# Fitting a nanobody to holo-[acyl-carrier-protein] synthase

How does a binder cover a hydrophobic patch that has charged residues all around it? This site on holo-[acyl-carrier-protein] synthase from Lachnospiraceae mixes nonpolar helical side chains with arginines, a lysine and a glutamate, beside a loop rich in small residues. Burying nonpolar surface is favorable, but taking water away from a charge or backbone group is costly unless a partner replaces it.

All structures and effects described here are predictions, and none rests on a binding measurement.

Target sequence: MILGIGCDLLEIGRMERLLRRRTGLNRIFTERELSHAAGRSAVLAGDFCVKEALSKAFGTGLSAFSLPEVEVLRDPAGKPYVVLYGRARALYERLGGRRILVSISDTRELVMAQALLEG

Starting nanobody: EVQLVESGGGLVQPGGSLRLSCAASGFNIDFSWLSWVRQAPGKGLEWVATIRAIFDYIDYVDSVKGRFTISRDNAKKSLYLQMNSLRAEDTAVYYCAKSLGPYTGPDYRGQGTLVTVSS

Structure prediction before any mutation:
Amino acid sequence: MILGIGCDLLEIGRMERLLRRRTGLNRIFTERELSHAAGRSAVLAGDFCVKEALSKAFGTGLSAFSLPEVEVLRDPAGKPYVVLYGRARALYERLGGRRILVSISDTRELVMAQALLEG
Amino acid sequence: EVQLVESGGGLVQPGGSLRLSCAASGFNIDFSWLSWVRQAPGKGLEWVATIRAIFDYIDYVDSVKGRFTISRDNAKKSLYLQMNSLRAEDTAVYYCAKSLGPYTGPDYRGQGTLVTVSS
């Protein structure tokens, strides 16, 4: 059963500007996310879009949990997936979630992510 | 819990200025879409301005551009609307609102503060 769906769009240039300021990245991203991205703005923009899309699928927006509590990783084939911690995990369980599916797409200027919550 | 409390409304003459404040709690205001919306007597809600600090996003409805300035103070967890060159058509109850996106309707709003612009 589909419990929720969300999507998000972000201009990669906005993430580029955020990264140049170098403030508060640990409030947004985990060490593994930062390490995997290796400074690439499009990768971090995609990770951010997944967190946002999932927050919409939960129906809460980003205010319901700390951003690093949704960790966006890649499997060996490069497919994105999420790991939940803390309040994000508690919310997922309270909603009756059984699986989260995510997808990321980009152009030179934009990234989009989609999240689907199955129960 | 999300809490939004507006203040600063009052009676002002056309051409005058007011500054509205919104005390915000229960969420991270830096990552959230925050807005001012207003409701004139007998009318529906009208979006006025939106801010999202993380990506330096600010936008206004055309009728207030150049006259109103939205801002925030993260340390004080406050959102502001500086209203200059006020006109009779600006008379409304003004609400501080939190939403899932820049142009989606609010999922939370405060009690409102009345602004009356009349001679």

Numbering runs sequentially along each chain rather than following an antibody scheme. The nanobody begins by engaging mainly through its CDR1 and CDR2 loops. Its Phe31, Ile54 and Phe55 lie against the helices, while its Asp30, Arg52 and Asp56 form salt bridges with the target's Arg27, Glu52 and Arg21, respectively. Each trial mutates the working design, meaning the best nanobody so far, and is judged against it. Residues belong to the nanobody unless marked as the target's.

## Trial 1: Positions 31 and 100

With arginine in place of Phe31 and tyrosine in place of Leu100, the variant scores far below the starting design. Phe31 rests against the target's Arg27, Ile28 and Leu67, whereas Leu100 only grazes the target. The variant has no reliable binding geometry, but a positive charge plausibly suits neither that nonpolar patch nor its neighboring arginine. Neither mutation is kept.

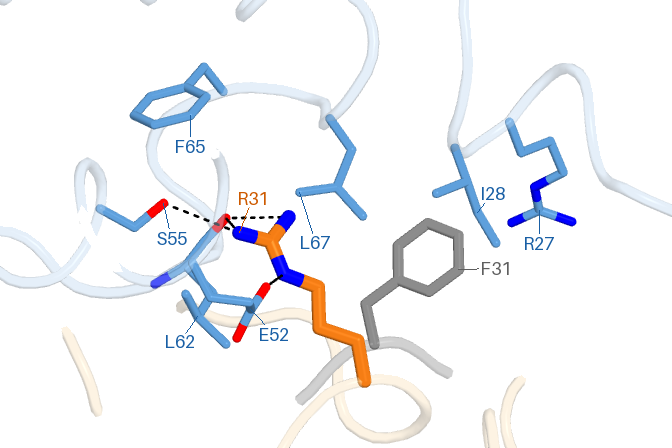
Arginine (orange) in place of Phe31 (gray), with target residues in blue, including Arg27, Ile28 and Leu67. These views use one predicted model apiece and draw its polar contacts as dashes; some don't hold up in repeat predictions, and the text doesn't count them.

## Trial 2: Positions 33 and 100

Lysine in place of Trp33, with tyrosine in place of Leu100, makes the nanobody far less likely to bind, by the model. Trp33 only brushes the target's Glu52. Lysine might seem a natural partner for that acid, yet no dependable complex emerges. The light original contacts do not explain so large a loss, and the working design stands.

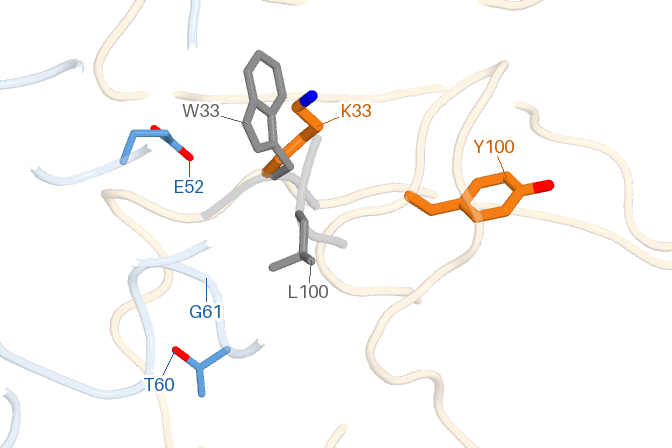
Lysine in place of Trp33 and tyrosine in place of Leu100, overlaid on the earlier pose beside the target's Glu52, Thr60 and Gly61.

## Trial 3: Positions 57 and 100

Threonine in place of Tyr57 and glycine in place of Leu100 are expected to reduce affinity greatly. Tyr57 leans on the target's Arg14, which a short threonine may not reach, and glycine could loosen the CDR3 loop. Both ideas are inferences, since the variant cannot be placed with confidence. The pair is dropped.

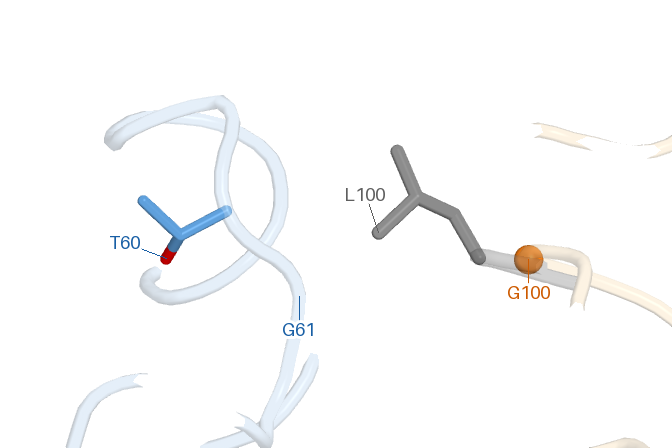
Glycine in place of Leu100, near the target's Thr60 and Gly61.

## Trial 4: Positions 55 and 98

A variant with aspartate in place of Phe55 and tyrosine in place of Lys98 is far inferior by the score. Phe55 nestles among the target's Leu10, Arg14, Met15, Leu18 and Phe48, while Lys98 skims the target's Thr60 and Ser63. The new arrangement is uncertain, but exchanging a ring for a carboxylate in mostly hydrophobic surroundings is probably costly. The working design is unchanged.

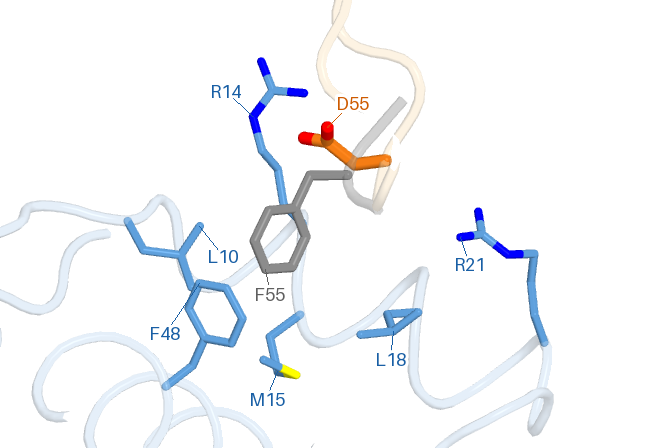
Aspartate in place of Phe55, overlaid on the earlier pose among the target's Leu10, Arg14, Met15, Leu18 and Phe48.

## Trial 5: Positions 32 and 33

Tyrosine in place of Ser32 and phenylalanine in place of Trp33 put the variant far below the working design in score. Ser32 has no consistent target contact and Trp33 very little, so lost contacts offer no explanation. A bulky ring at 32 might crowd CDR1, though there is no trustworthy complex to confirm it. Both mutations are discarded.

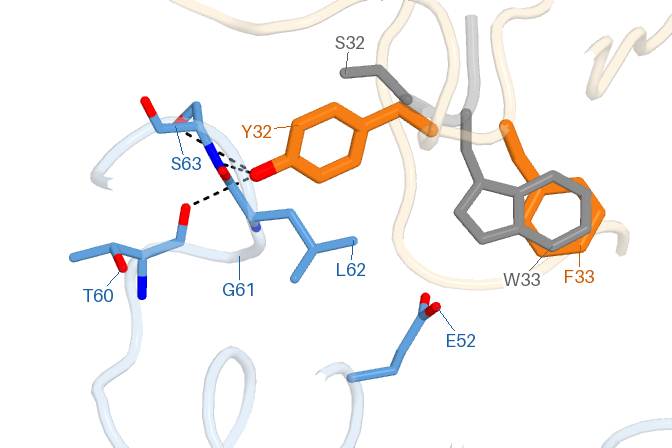
Tyrosine in place of Ser32 and phenylalanine in place of Trp33, with the target's Glu52 and Thr60 through Ser63.

## Trial 6: Positions 27 and 28

Given glutamine in place of Phe27 and tyrosine in place of Asn28, the nanobody is less likely to bind, by the model. Phe27 lies against the target's Ser63, and Asn28 just reaches the target's Arg27. Where the replacements sit is unclear, so the loss cannot be assigned to either. Neither carries forward.

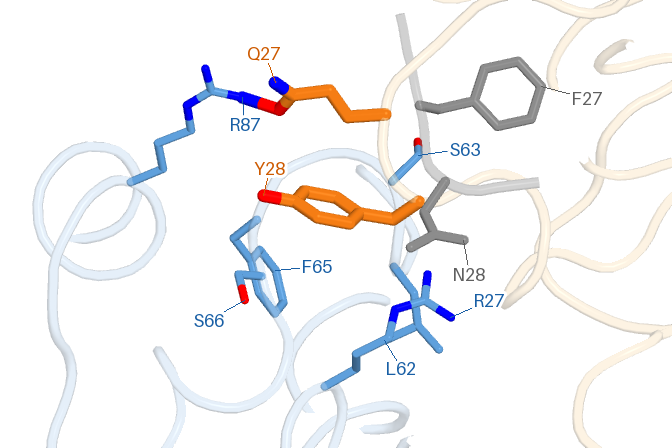
Glutamine in place of Phe27 and tyrosine in place of Asn28, near the target's Arg27, Ser63, Phe65 and Arg87.

## Trial 7: Positions 31 and 55

Isoleucine in place of Phe31 together with valine in place of Phe55 is expected to reduce affinity sharply. Both original rings cover nonpolar parts of the target's helices, and without them no convincing pose is found. The replacements are still hydrophobic, which suggests that size and shape also matter at one or both positions. The phenylalanines stay.

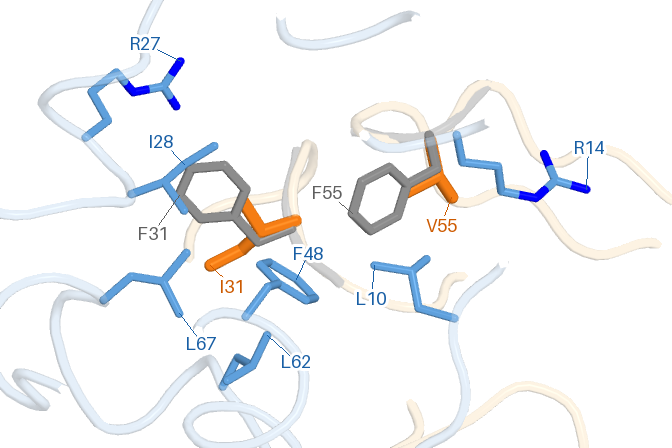
Isoleucine in place of Phe31 and valine in place of Phe55, overlaid on the earlier pose with the target's Leu10, Ile28, Phe48 and Leu67.

## Trial 8: Positions 56 and 100

The combination of tyrosine in place of Asp56 and tyrosine in place of Leu100 is inferior by the score. Tyr56 contacts the target's Arg17 and Arg21, but offers the latter a hydrogen bond instead of a salt bridge. Tyr100 lies along the target's Lys56, Thr60 and Gly61 and hydrogen-bonds to the target backbone at Gly59 and Gly61. Elsewhere, Asp30 loses its salt bridge to the target's Arg27. The lost charge pairing seems to outweigh the added contacts, and the variant is set aside.

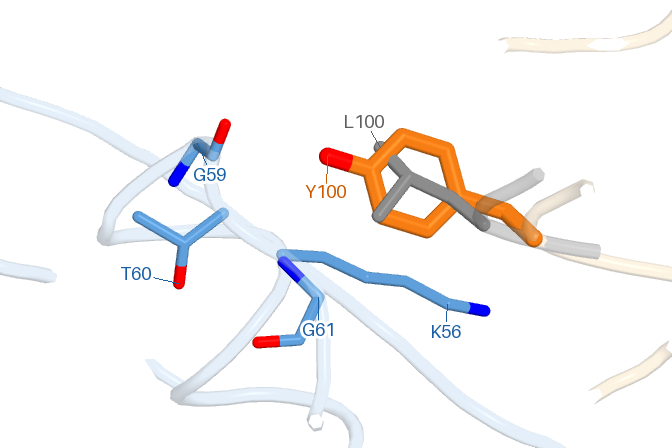
Tyrosine in place of Leu100, with the target's Lys56, Gly59, Thr60 and Gly61.

## Trial 9: Positions 27 and 100

Leucine in place of Phe27 and methionine in place of Leu100 are expected to enhance affinity. Leu27 touches the target's Ser63 more lightly than the ring does, but Met100 turns a glancing contact into packing along the target's Gly59, Thr60 and Gly61. Flexible, unbranched methionine may fit this exposed backbone well, although its effect is not isolated. Both mutations enter the working design.

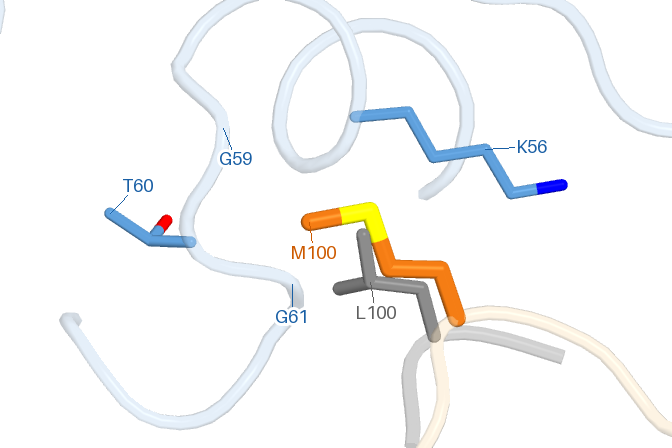
Methionine in place of Leu100, with the target's Lys56, Gly59, Thr60 and Gly61.

## Trial 10: Positions 27 and 100

With threonine in place of Leu27 and glutamate in place of Met100, the variant scores below the working design. Thr27 keeps a faint contact with the target's Ser63. Glu100 gives up the loop packing and only skims the target's Glu52 and Lys56, where repulsion may offset attraction. Asn28 gains contact with the target's Ser63, but Phe31 slips off the target's Arg27. Leu27 and Met100 remain.

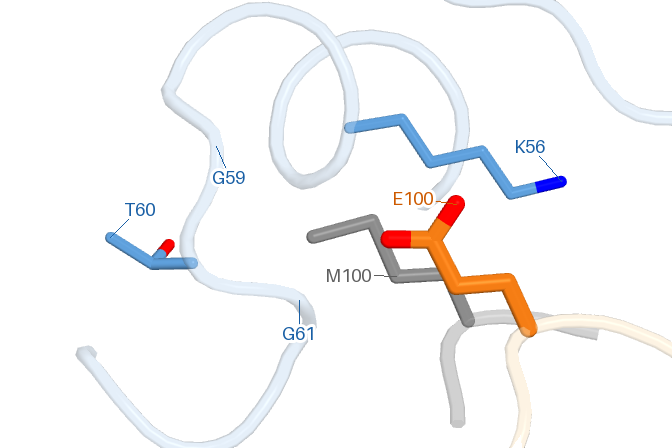
Glutamate in place of Met100, with the target's Lys56 and Gly59 through Gly61.

## Trial 11: Positions 26 and 52

Proline in place of Gly26 and proline in place of Arg52 leave the nanobody far less likely to bind, by the model. Gly26 hardly meets the target, but Arg52 both rests on the target's Phe48 and pairs with the target's Glu52. Proline lacks that reach and charge, and could distort either loop. The variant finds no reliable placement and is dropped.

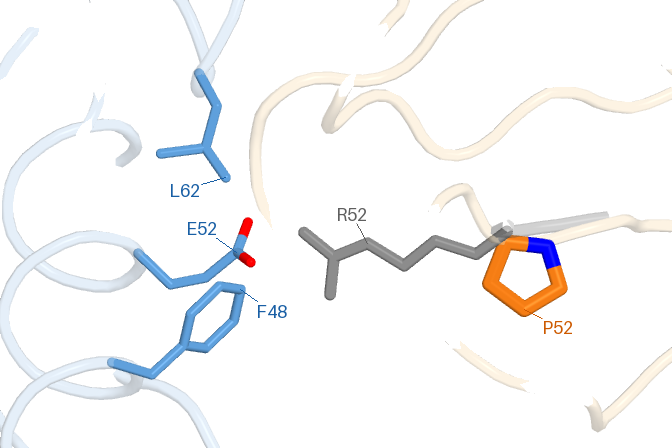
Proline in place of Arg52, overlaid on the earlier pose with the target's Phe48, Glu52 and Leu62.

## Trial 12: Positions 99 and 105

Lysine in place of Ser99 and proline in place of Gly105 leave the score about level. Neither CDR3 position holds a steady contact with the target before or after, which may be why such different side chains are tolerated. The working design stays as it is.

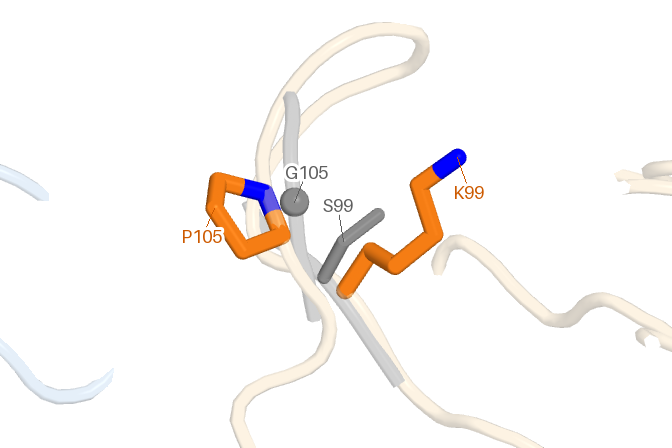
Lysine in place of Ser99 and proline in place of Gly105, with no target residue near enough to draw.

## Trial 13: Positions 27 and 107

Methionine in place of Leu27 and lysine in place of Asp107 are expected to leave affinity much the same. Position 27 still only brushes the target's Ser63. Whereas Asp107 grazes the target's Thr60, Lys107 hydrogen-bonds to the target backbone at Gly59. However, Asp30 loses its salt bridge to the target's Arg27, so gain and loss may cancel. Neither mutation is adopted.

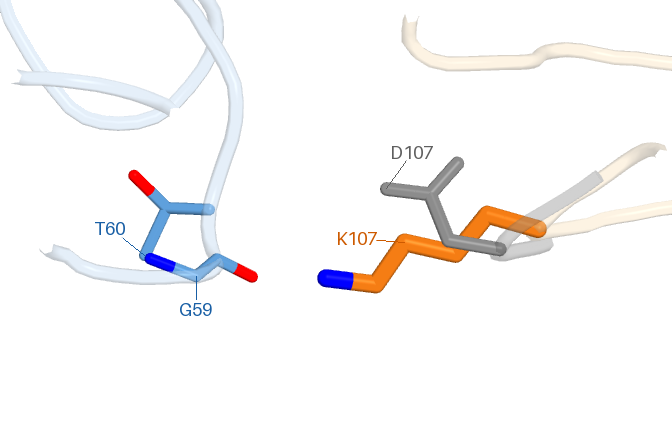
Lysine in place of Asp107, beside the target's Gly59 and Thr60.

## Trial 14: Positions 27 and 54

Phenylalanine in place of Leu27 and valine in place of Ile54 give a design that is inferior by the score. Phe27 regains its packing against the target's Ser63. Val54 meets the target's Leu18 and makes a backbone hydrogen bond with the target's Arg21, but lacks isoleucine's contacts with the target's Ile28 and Phe48. Being one carbon smaller, it may underfill that space. The working design is retained.

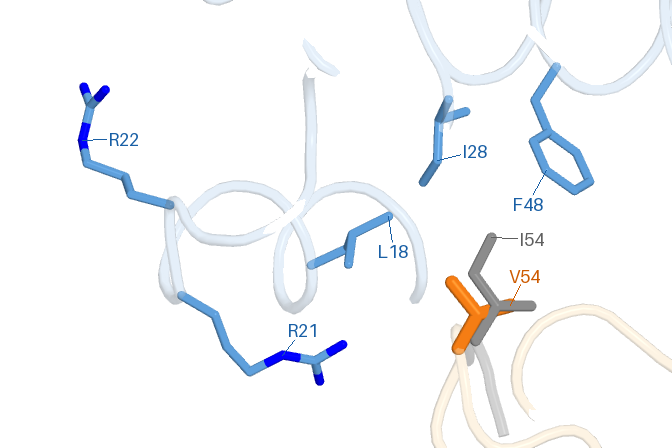
Valine in place of Ile54, among the target's Leu18, Arg21, Ile28 and Phe48.

## Trial 15: Positions 33 and 52

Carrying asparagine in place of Trp33 and glycine in place of Arg52, the variant scores far below the working design. Glycine can supply neither the salt bridge to the target's Glu52 nor the packing against the target's Phe48. Trp33 has no steady target contact at this stage, though it may support the loops. With no dependable pose, these explanations remain open. Both mutations are rejected.

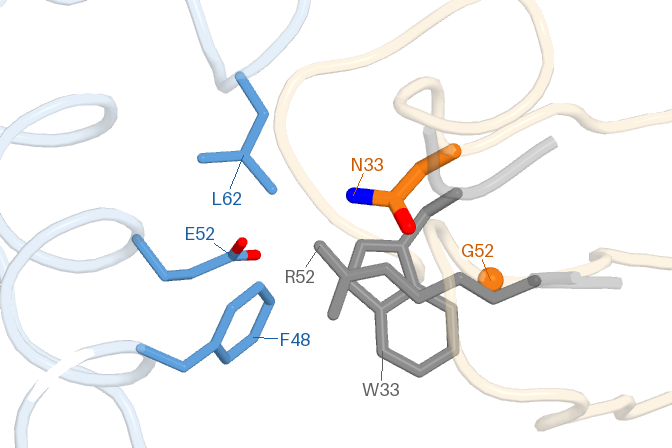
Asparagine in place of Trp33 and glycine in place of Arg52, near the target's Phe48, Glu52 and Leu62.

## Trial 16: Positions 32 and 33

With isoleucine in place of Ser32 and tyrosine in place of Trp33, the nanobody is more likely to bind, by the model. Ile32 reaches the target's Leu62, a hydrophobic contact that serine lacks, while position 33 remains without a steady partner. Nearby, Leu27 settles onto the target's Ser63 and Phe65, and Asn28 hydrogen-bonds to the target backbone at Leu62, although Ile54 loses the target's Phe48. Comparison with trial 5 suggests that an aliphatic group fits position 32 better than a ring, but position 33 differs too. Both mutations join the working design.

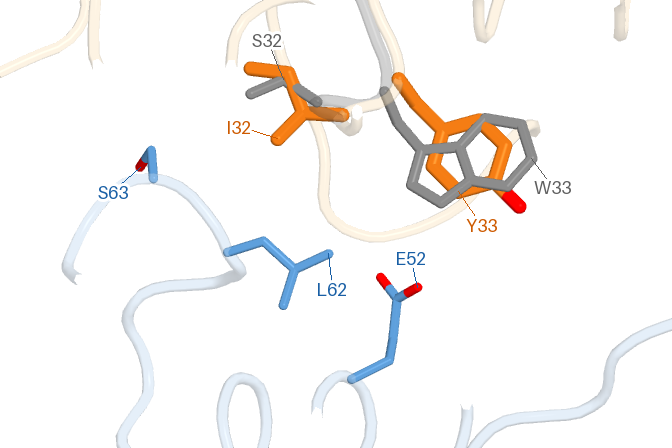
Isoleucine in place of Ser32 and tyrosine in place of Trp33, with the target's Glu52, Leu62 and Ser63.

## Trial 17: Positions 26 and 29

Threonine in place of Gly26 and phenylalanine in place of Ile29 yield a variant that scores above the working design. Thr26 only just reaches the target's Ser63, and position 29 stays out of steady contact. The benefit may be indirect, through the shape of CDR1: Ile54 recovers the target's Phe48 and Lys98 rests on the target's Ser63, while Asn28 leaves the target's Leu67. Both mutations are kept.

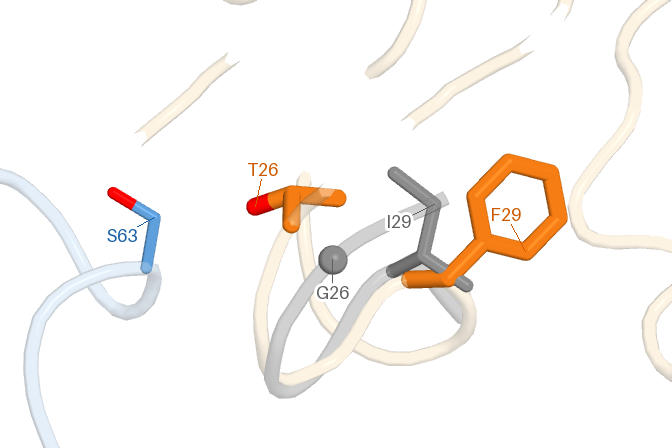
Threonine in place of Gly26 and phenylalanine in place of Ile29, with the target's Ser63.

## The final design

The best design overall comes from trial 17 and carries Thr26, Leu27, Phe29, Ile32, Tyr33 and Met100. It scores far above the starting nanobody, with moderate confidence in its predicted interface.

Final sequence: EVQLVESGGGLVQPGGSLRLSCAASTLNFDFIYLSWVRQAPGKGLEWVATIRAIFDYIDYVDSVKGRFTISRDNAKKSLYLQMNSLRAEDTAVYYCAKSMGPYTGPDYRGQGTLVTVSS

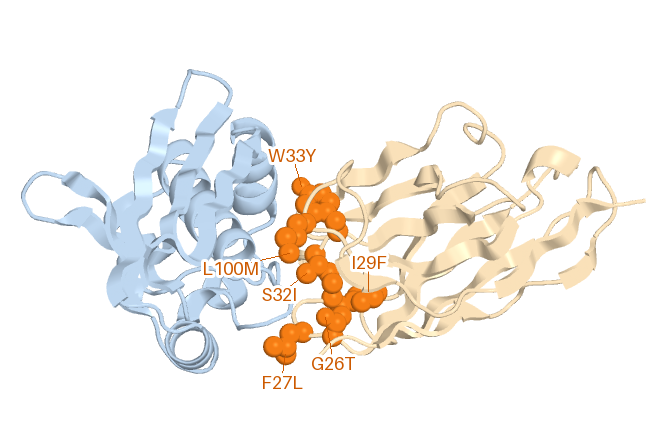
The final complex, with the target pale blue, the nanobody pale orange and side chains that differ from the start as orange spheres.

## What this target wants from a binder

On the helices, the predictions favor substantial hydrophobic side chains: aromatic rings at nanobody positions 31 and 55, and isoleucine at 54. Around them they favor complementary charges, with Asp30, Arg52 and Asp56 facing the target's Arg27, Glu52 and Arg21.

Along the target's loop from Gly59 to Phe65, they favor nonaromatic, nonpolar packing from Leu27, Ile32 and Met100, with Asn28 and Lys98 hydrogen-bonding to the target backbone. Thr26, Phe29 and Tyr33 accompany the gains and may help shape CDR1.

The predictions argue against shrinking or charging the hydrophobic anchors, removing Arg52, trading salt bridges for neutral contacts, and putting glycine or glutamate at 100. Because every trial pairs its mutations, each preference for a single position remains an inference.